# Binding the exposed strands of the bactofilin CcmA

A protein surface built from β-strands poses an awkward chemical problem. Its backbone amides and carbonyls need well-aligned hydrogen-bond partners, while its side chains can put greasy and charged groups right next to each other. The target here was such a protein: CcmA, a member of the bactofilin family from an unclassified Lachnospiraceae bacterium. All structures and binding changes below came from computer prediction, and none was measured in the lab.

Target sequence, possibly one domain of the protein: MGKKADEYIASRVNSVIGRGTEFEGTIRTKETIRVEGFVKGNIISEGTVIIGNGGNVDGKIEATNILVGGEVHGELFASEKIEANSSGRIFGNLHTKGLIVDEKALFQGTCEMTGREESKAEKEAPKETEEAKETA

Starting minibinder, 81 residues: SKRYVLQAKGISKATAEKAEALLRKISKDKRDAVAMELKSGKWAVHFNTKSKKELEEGLAAVKKEFPDIKDIELISYEPPQ

Folding the sequences together gives this model.
């Protein structure tokens, strides 16, 4: 063995859900996983989850970083960053410290930024809190 | 179950953050409005609500407070079943 694989660890993908694969369930990994097929369920990584172009995830993703080049429906939880490239399509709710979106990417949903201070304007008095409209 | 989106891209960071704060006063859920960075280095504000009334109030407020925003997109859609 000539060279150690240490130089690849940060950039190396340890798991691949390949094109044409359909998976339903929960995937747990300590490493980076790349999805180019279809996953329905949960992906939980201590590293990075990469949804490649052609990949499709329906469910919940929890990771340190989430890179979206395919299509995701559901809930995304990133402790550091969510990034969508030009082919990325995100439908759902995001929870992250950072969100960077290519201008051509599609995002339809909500985003809760973690670790961000509320502005002074946002702490002003509550208006009426009647909730009737929320049930429609 | 329609959803209503107000979106403006290609604006400055300061403008996006101020618009975000303004829209968060209108919505009952602060997650409905987000200022987000685009890869171009420009910014966008995105407001997604279930309330057509909140969308209309948001549009009026943004136009009043930020007259320099030229390209405000309004989108209504029904999520797939």
């Amino acid at each position: 063995m000539g060279k150690k694989a240490d130089e690849y660890i940060a950039s190396r993908v340890n798991s691949v859900i390949g094109r044409g694969t359909e998976f339903e369930g929960t995937i747990r990994t300590k490493e980076t996983i790349r999805v180019e097929g279809f996953v329905k369920g949960n992906i939980i990584s201590e590293g990075t989850v990469i949804i490649g172009n052609g990949g499709n995830v329906d469910g919940k993703i929890e990771a340190t970083n989430i890179l979206v080049g395919g299509e995701v429906h559901g809930e995304l939880f990133a402790s550091e960053k969510i990034e969508a490239n030009s082919s990325g399509r995100i439908f759902g709710n995001l929870h992250t410290k950072g969100l960077i979106v290519d201008e051509k990417a599609l995002f339809q949903g909500t985003c809760e930024m973690t670790g961000r201070e509320e502005s002074k304007a946002e702490k002003e008095a509550p208006k009426e809190t009647e909730e009737a409209k929320e049930t429609a | 179950s329609k959803r209503y989106v107000l979106q403006a891209k290609g604006i400055s960071k300061a403008t996006a953050e101020k618009a975000e704060a303004l829209l968060r006063k209108i919505s009952k859920d602060k997650r409905d409005a987000v200022a987000m960075e685009l890869k171009s280095g420009k910014w966008a504000v995105h407001f997604n609500t279930k309330s057509k009334k909140e969308l209309e109030e948001g549009l009026a407020a943004v136009k009043k407070e930020f007259p320099d925003i030229k390209d405000i997109e309004l989108i209504s859609y029904e999520p797939p079943q």

In the starting model, binder strand 2 lay against the target's Leu99, Val101, Cys111 and Met113, while strands 3 and 4 met Phe107, Gln108 and Gly109. Charged residues on the binder's loops and first helix reached further out. Each mutant was made from, and compared with, the best design so far, which I call the reference. All substitutions were in the binder.

## The loops around strand 2

Taken on its own, K39E appeared to disfavor binding strongly in the prediction. The binder's Lys39, in the loop after strand 2, had formed a salt bridge with the target's Glu83, packed against Glu83 and Asp102, and made a backbone hydrogen bond with Val101. With glutamate there, the model could not place the binder with confidence. The likely reason was that a carboxylate had replaced a positive charge in an already acidic patch.

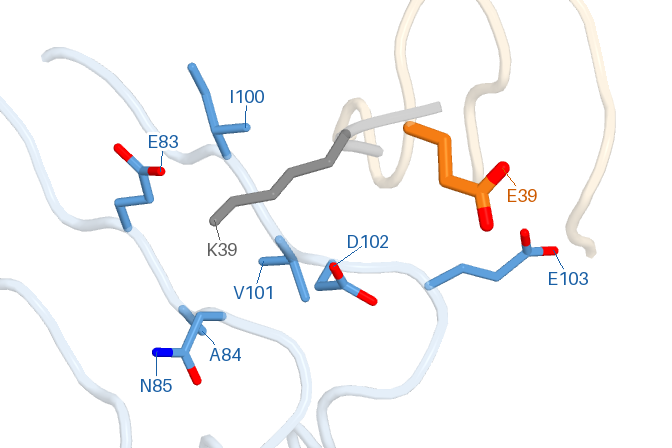
K39E laid onto the reference pose near the target's Glu83, Val101 and Asp102, with the old side chain in gray, the new one in orange and target residues in blue. In every panel, a dashed line is a polar contact in that particular model; the text counts only contacts that most of the models share.

Against the reference, R31L/Y77R likely lost on binding. The binder's loop residue Arg31 had made a backbone hydrogen bond with the target's Cys111 and packed against Cys111 and Glu112. Leucine rested on Thr110 and Glu112 without that bond. On binder strand 4, Tyr77 had lain against the target's Gln108, whereas arginine only grazed Leu106 and Gln108. The pose also shifted, and the blame could not be divided between the substitutions.

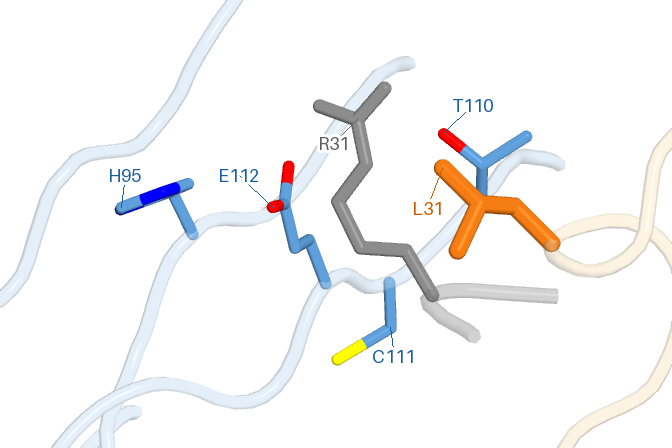
R31L beside the target's Thr110, Cys111 and Glu112.

Following R31W, predicted binding to the target was reduced. Tryptophan kept none of the binder arginine's hold on the target's Cys111 and Glu112, found no steady partner of its own, and came with a shifted pose. A flexible, positive side chain presumably suited the neighborhood of Glu112 better than a rigid, neutral ring.

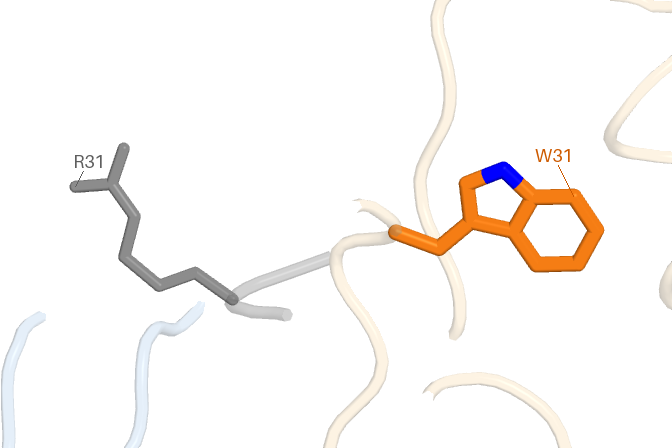
R31W with the old binder laid onto the new pose, and no target residue near enough to be drawn.

With K30I/R31P/S40D in place, the binder was predicted to hold the target far more loosely. Its Lys30 had formed a salt bridge with the target's Glu118, Arg31 had bonded to the Cys111 backbone, and loop residue Ser40 had brushed Glu103. No reliable pose emerged for the mutant. Isoleucine removed a charge, proline restricted the backbone, and aspartate put an acid near another acid, so any of them could have contributed. The starting design remained the reference.

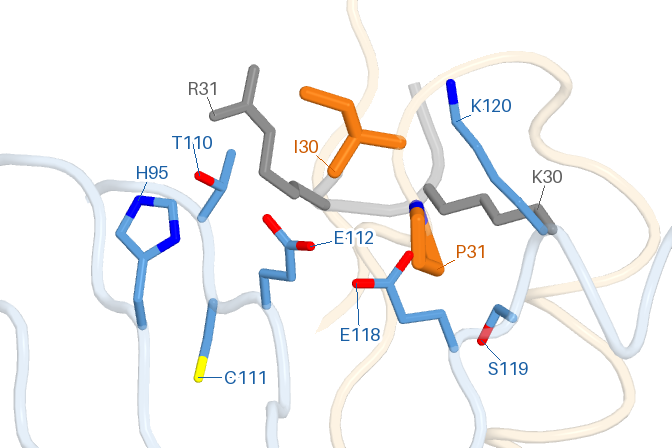
K30I and R31P near the target's Cys111, Glu112 and Glu118.

## Across the binder's sheet

For predicted binding to the target, K9R/N48D was beneficial. On binder strand 1, Lys9 had hydrogen-bonded to the backbone of the target's Glu103, which arginine only skimmed. On strand 3, Asn48 had packed against the target's Gly109, and aspartate kept that packing while adding a hydrogen bond to its backbone. Glycine has no side chain to shield its main chain, so a short polar group can approach closely. This comparison could not separate the substitutions, and both went into the new reference.

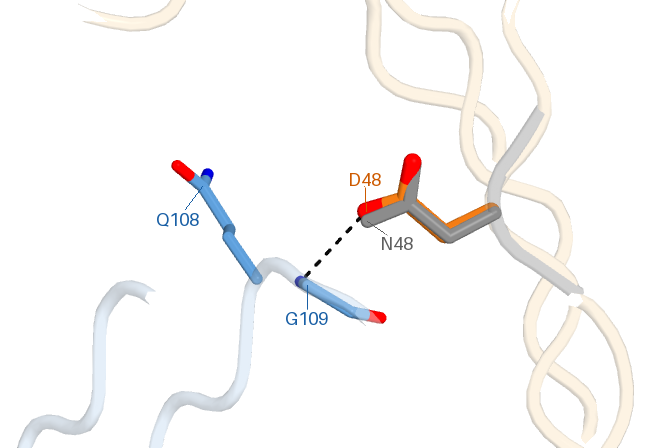
N48D beside the target's Gln108 and Gly109, with the old binder laid onto the new pose.

Taken together, K39I/D48H appeared to disfavor binding heavily in the model. Isoleucine could not reproduce the salt bridge from the binder's Lys39 to the target's Glu83. Histidine put a bulkier ring where the binder's Asp48 had fitted against Gly109. The mutant had no convincing pose, and either change was a plausible cause.

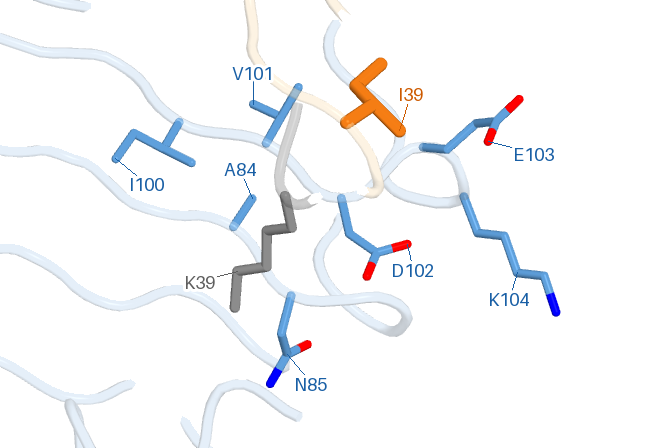
K39I laid onto the reference pose near the target's Ile100, Val101 and Asp102.

Against the reference, H46I/E65Y/Y77L likely lost on binding by a wide margin. His46, on binder strand 3, had packed against the target's Phe107 and hydrogen-bonded to the Gly109 backbone, a double job that an isoleucine side chain cannot do. Leucine removed the ring that the binder's Tyr77 had laid on Gln108, while Glu65 in helix 2 had no steady target contact to lose. The model gave no dependable placement. I would suspect positions 46 and 77 first, though neither was isolated here.

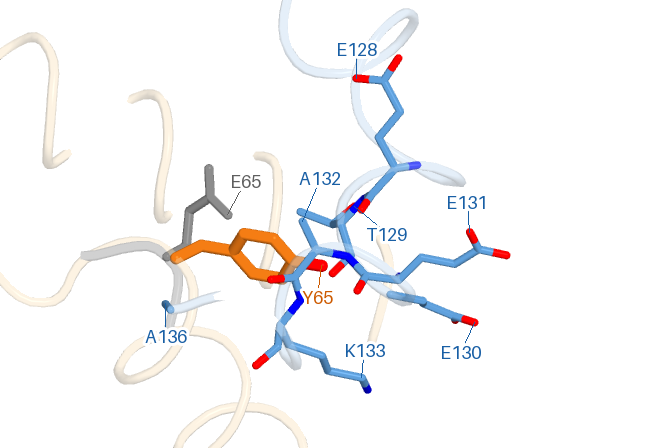
E65Y laid onto the reference pose near the target's Glu128, Thr129, Glu130 and Glu131.

Following E20R/M36V/K64G, modelled binding was reduced. In binder helix 1, position 20 traded a salt bridge with the target's Arg116 for one with Glu118. On strand 2, valine still packed against the target's Leu99 and Val101, as Met36 had, and position 64 in helix 2 stayed out of contact. The pose shifted, bringing the binder's Arg24 to Glu118, Lys30 to Glu122 and Glu37 to Ile100.

These added contacts did not explain the loss. Valine may have filled the hydrophobic patch less well, or glycine may have loosened the helix.

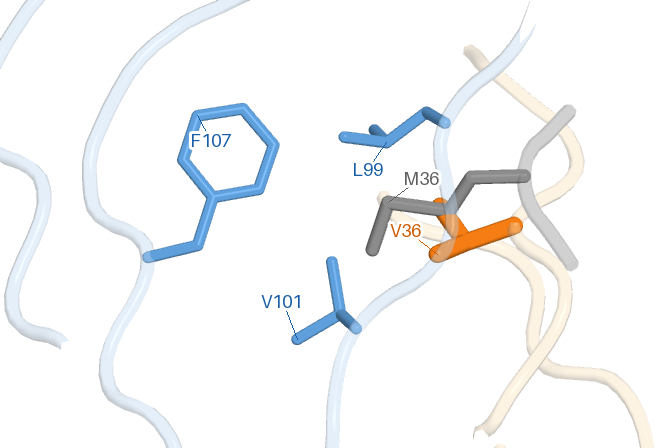
M36V beside the target's Leu99, Val101 and Phe107.

Once D48N was introduced, the binder was expected to bind more loosely. This undid part of K9R/N48D, and so suggested that aspartate had contributed to that gain. Yet asparagine kept both the packing and the hydrogen bond with the target's Gly109, and the binder's Ser40 even gained a hydrogen bond to Glu103. The contacts alone did not account for the difference, although a carboxylate may accept a stronger hydrogen bond than an amide does. Asp48 stayed.

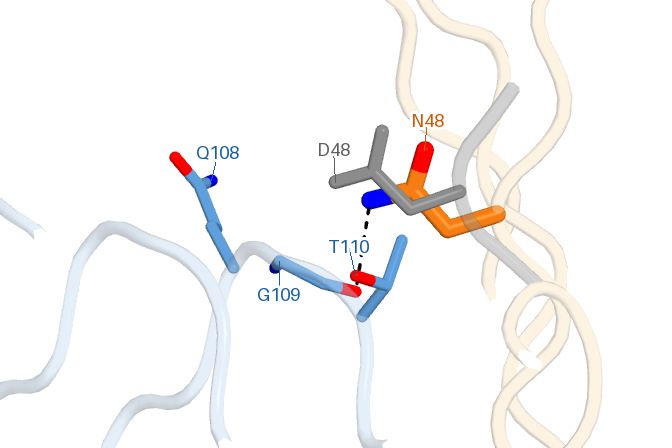
D48N beside the target's Gln108, Gly109 and Thr110.

## Strand 1 and the target's Glu103

For predicted binding, R9V/K25D was inconsequential. Valine gave up the faint contact between the binder's Arg9 and the target's Glu103, and position 25 in helix 1 had no steady partner before or after. The pose shifted, and the binder's Pro80 came to rest on the target's His73. Unless opposing effects had cancelled, neither positive charge mattered much. The reference was unchanged.

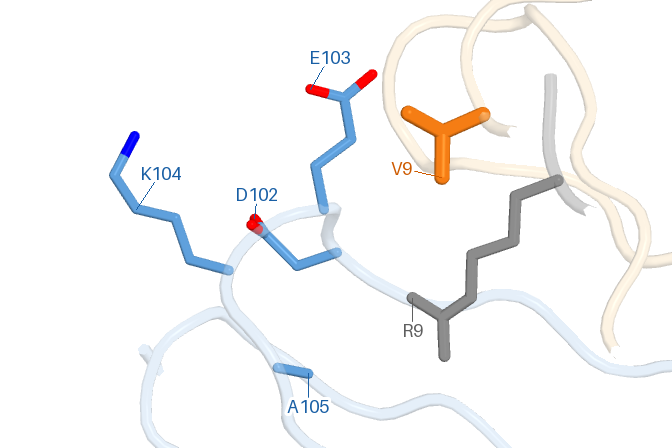
R9V near the target's Asp102, Glu103 and Lys104.

Taken on its own, G10N appeared to favor binding in the prediction. Gly10, on binder strand 1, had made no steady contact, and asparagine only just reached the target's Glu103. Elsewhere, the binder's Lys39 gained packing against the target's Ile100. So light a touch hardly explained the gain, and replacing a flexible glycine may instead have steadied the sheet. Asn10 was carried forward.

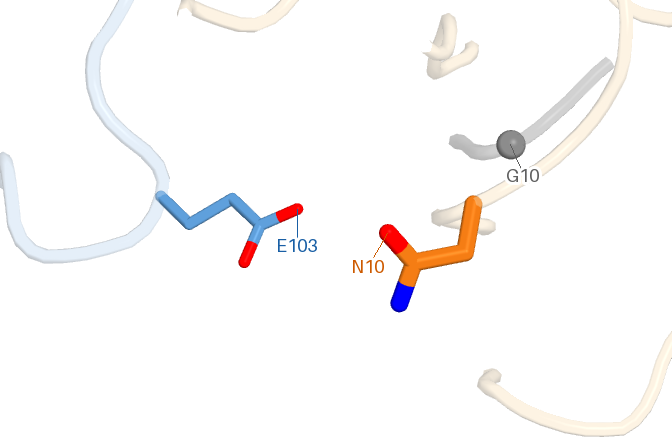
G10N beside the target's Glu103.

## Strands 2 and 4 and their neighbors

Against that reference, Y77R likely lost heavily on binding. The binder's Tyr77 had packed against the target's Gln108 and, in this design, also hydrogen-bonded to the Gly109 backbone. Arginine still packed against Gln108 and hydrogen-bonded to it, but it lost the Gly109 bond and sat close to the target's Arg89. Charge repulsion and the missing flat ring were the probable costs. This also made Y77R a reasonable suspect in the earlier R31L/Y77R mutant.

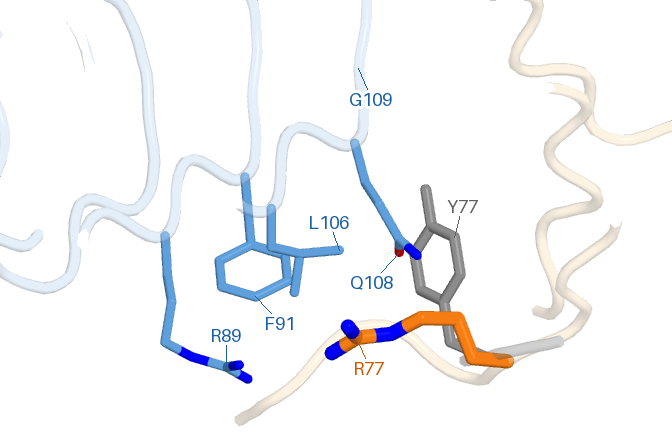
Y77R near the target's Arg89, Gln108 and Gly109.

Following E20N/L38P, predicted binding was sharply reduced. The binder's Glu20 had formed a salt bridge with the target's Arg116, and Leu38 on strand 2 had packed against Glu103. The model found no trustworthy arrangement for the mutant. Proline was the likelier culprit, since it tends to distort strands and here sat between Glu37 and Lys39, both backbone-bonded to the target. Neither substitution was tested alone, however.

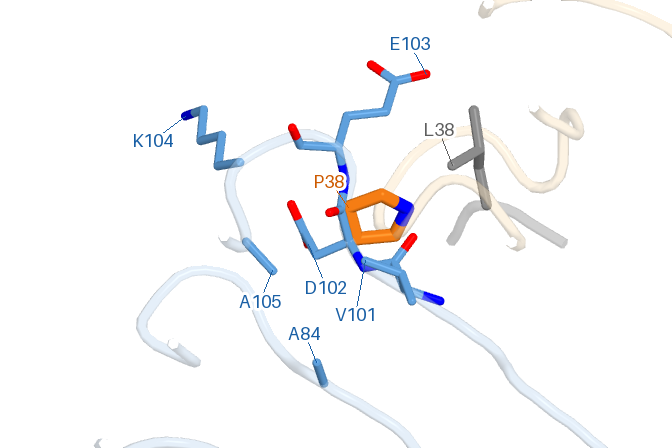
L38P laid onto the reference pose near the target's Val101, Asp102 and Glu103.

Once R31K/I75R/S76T was introduced, the binder was predicted to bind more tightly. Its Lys31 packed against the target's Thr110 and Glu112, without arginine's backbone bond to Cys111. On binder strand 4, Ile75 had grazed Gln108, and arginine extended that light contact to Leu106 and Phe107. Position 76 remained out of contact, though threonine generally suits strands. The binder also lost the salt bridge from Glu20 to Arg116 and the hydrogen bond from Tyr77 to Gly109.

The contacts offered no clear reason for the gain, and no single substitution could take the credit. Lysine made the same contacts as leucine had at position 31, which suggested that charge mattered more there than the Cys111 bond. This mutant became the reference.

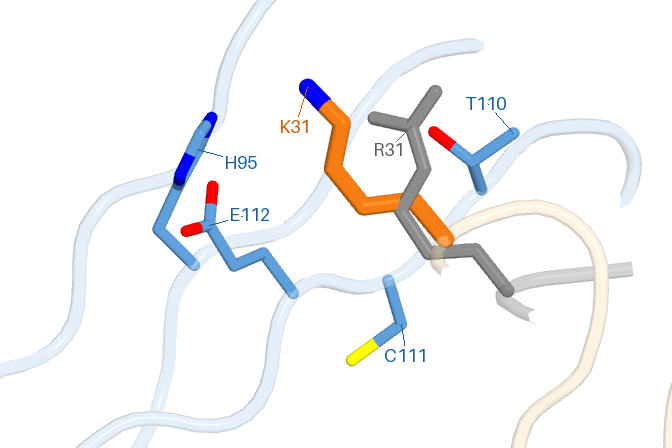
R31K beside the target's Thr110, Cys111 and Glu112.

For modelled binding, L38Q/K39L was very harmful. The binder's Leu38 had packed against the target's Glu103, while Lys39 had lain against Glu83, Ile100 and Asp102, keeping its salt bridge and its backbone bond to Val101. The mutant could not be positioned with any confidence. Leucine offered hydrocarbon but no charge for Glu83, which fitted the other results at position 39, although glutamine at 38 may have shared the blame.

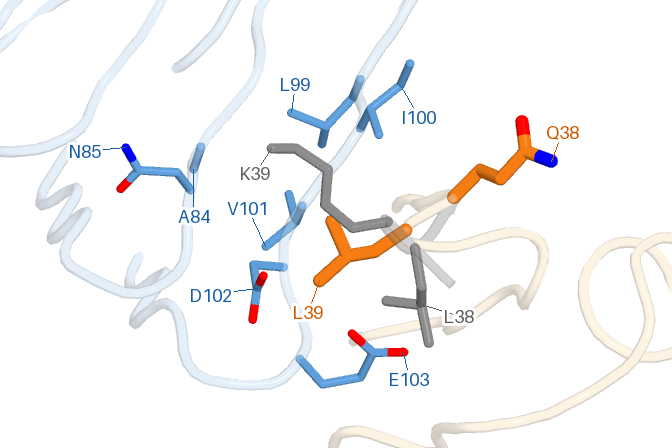
L38Q and K39L laid onto the reference pose near the target's Ile100, Val101, Asp102 and Glu103.

Taken on its own, E37W appeared to disfavor binding in the model. Glu37, on binder strand 2, had made backbone hydrogen bonds with the target's Leu99 and Val101. Tryptophan kept them and added packing against Ile100, but the pose shifted. The contacts did not explain the loss, though accommodating the large ring may have cost more than it returned. Glu37 was kept.

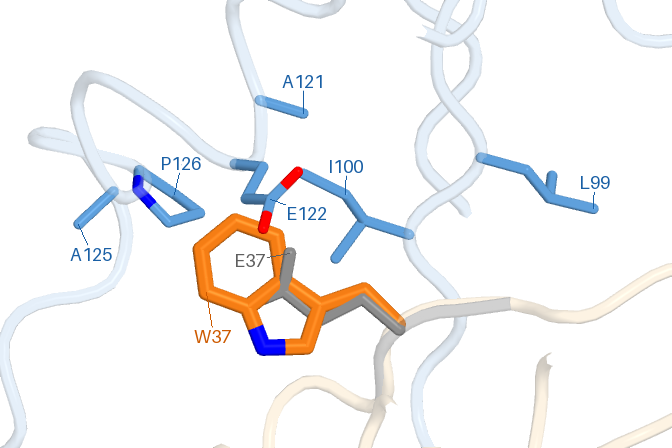
E37W near the target's Leu99 and Ile100, with the old binder laid onto the new pose.

## The whole interface

The best design overall carried K9R/G10N/R31K/N48D/I75R/S76T. It was predicted to bind far better than the starting design, and its interface was modelled with confidence.

Final sequence: SKRYVLQARNISKATAEKAEALLRKISKDKKDAVAMELKSGKWAVHFDTKSKKELEEGLAAVKKEFPDIKDIELRTYEPPQ

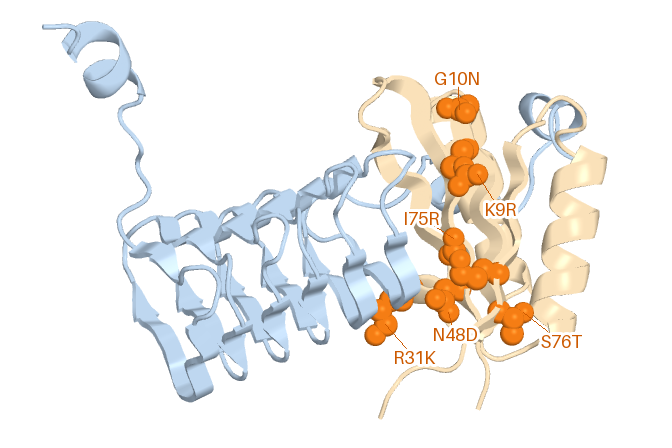
The final complex, with the target in pale blue, the binder in pale orange and the side chains that differ from the start as orange spheres.

The predictions favored a binder whose strand 2 paired, through Glu37, with the backbone of the target's Leu99 and Val101. Hydrophobic side chains flanked that pairing, with the binder's Val34 against Cys111 and Met113, Met36 against Leu99 and Val101, and Leu38 against Glu103. Around the target's Phe107, Gln108 and Gly109, the preferred binder residues were polar rings at His46 and Tyr77 and a short carboxylate at Asp48. Support for Val34, Met36, Leu38 and His46 was less direct, since none was changed alone.

Positive charge was favored where the binder faced acids, most clearly with Lys39 at the target's Glu83, and also with lysine or arginine at position 31 near Glu112. Asparagine was preferred to glycine at binder position 10, despite making little contact.

The predictions argued against an acid at binder position 39, arginine at 77 near the target's Arg89, and tryptophan at 31 or 37. Less certainly, they also argued against hydrophobic replacements for Lys39 and against proline in or beside strand 2.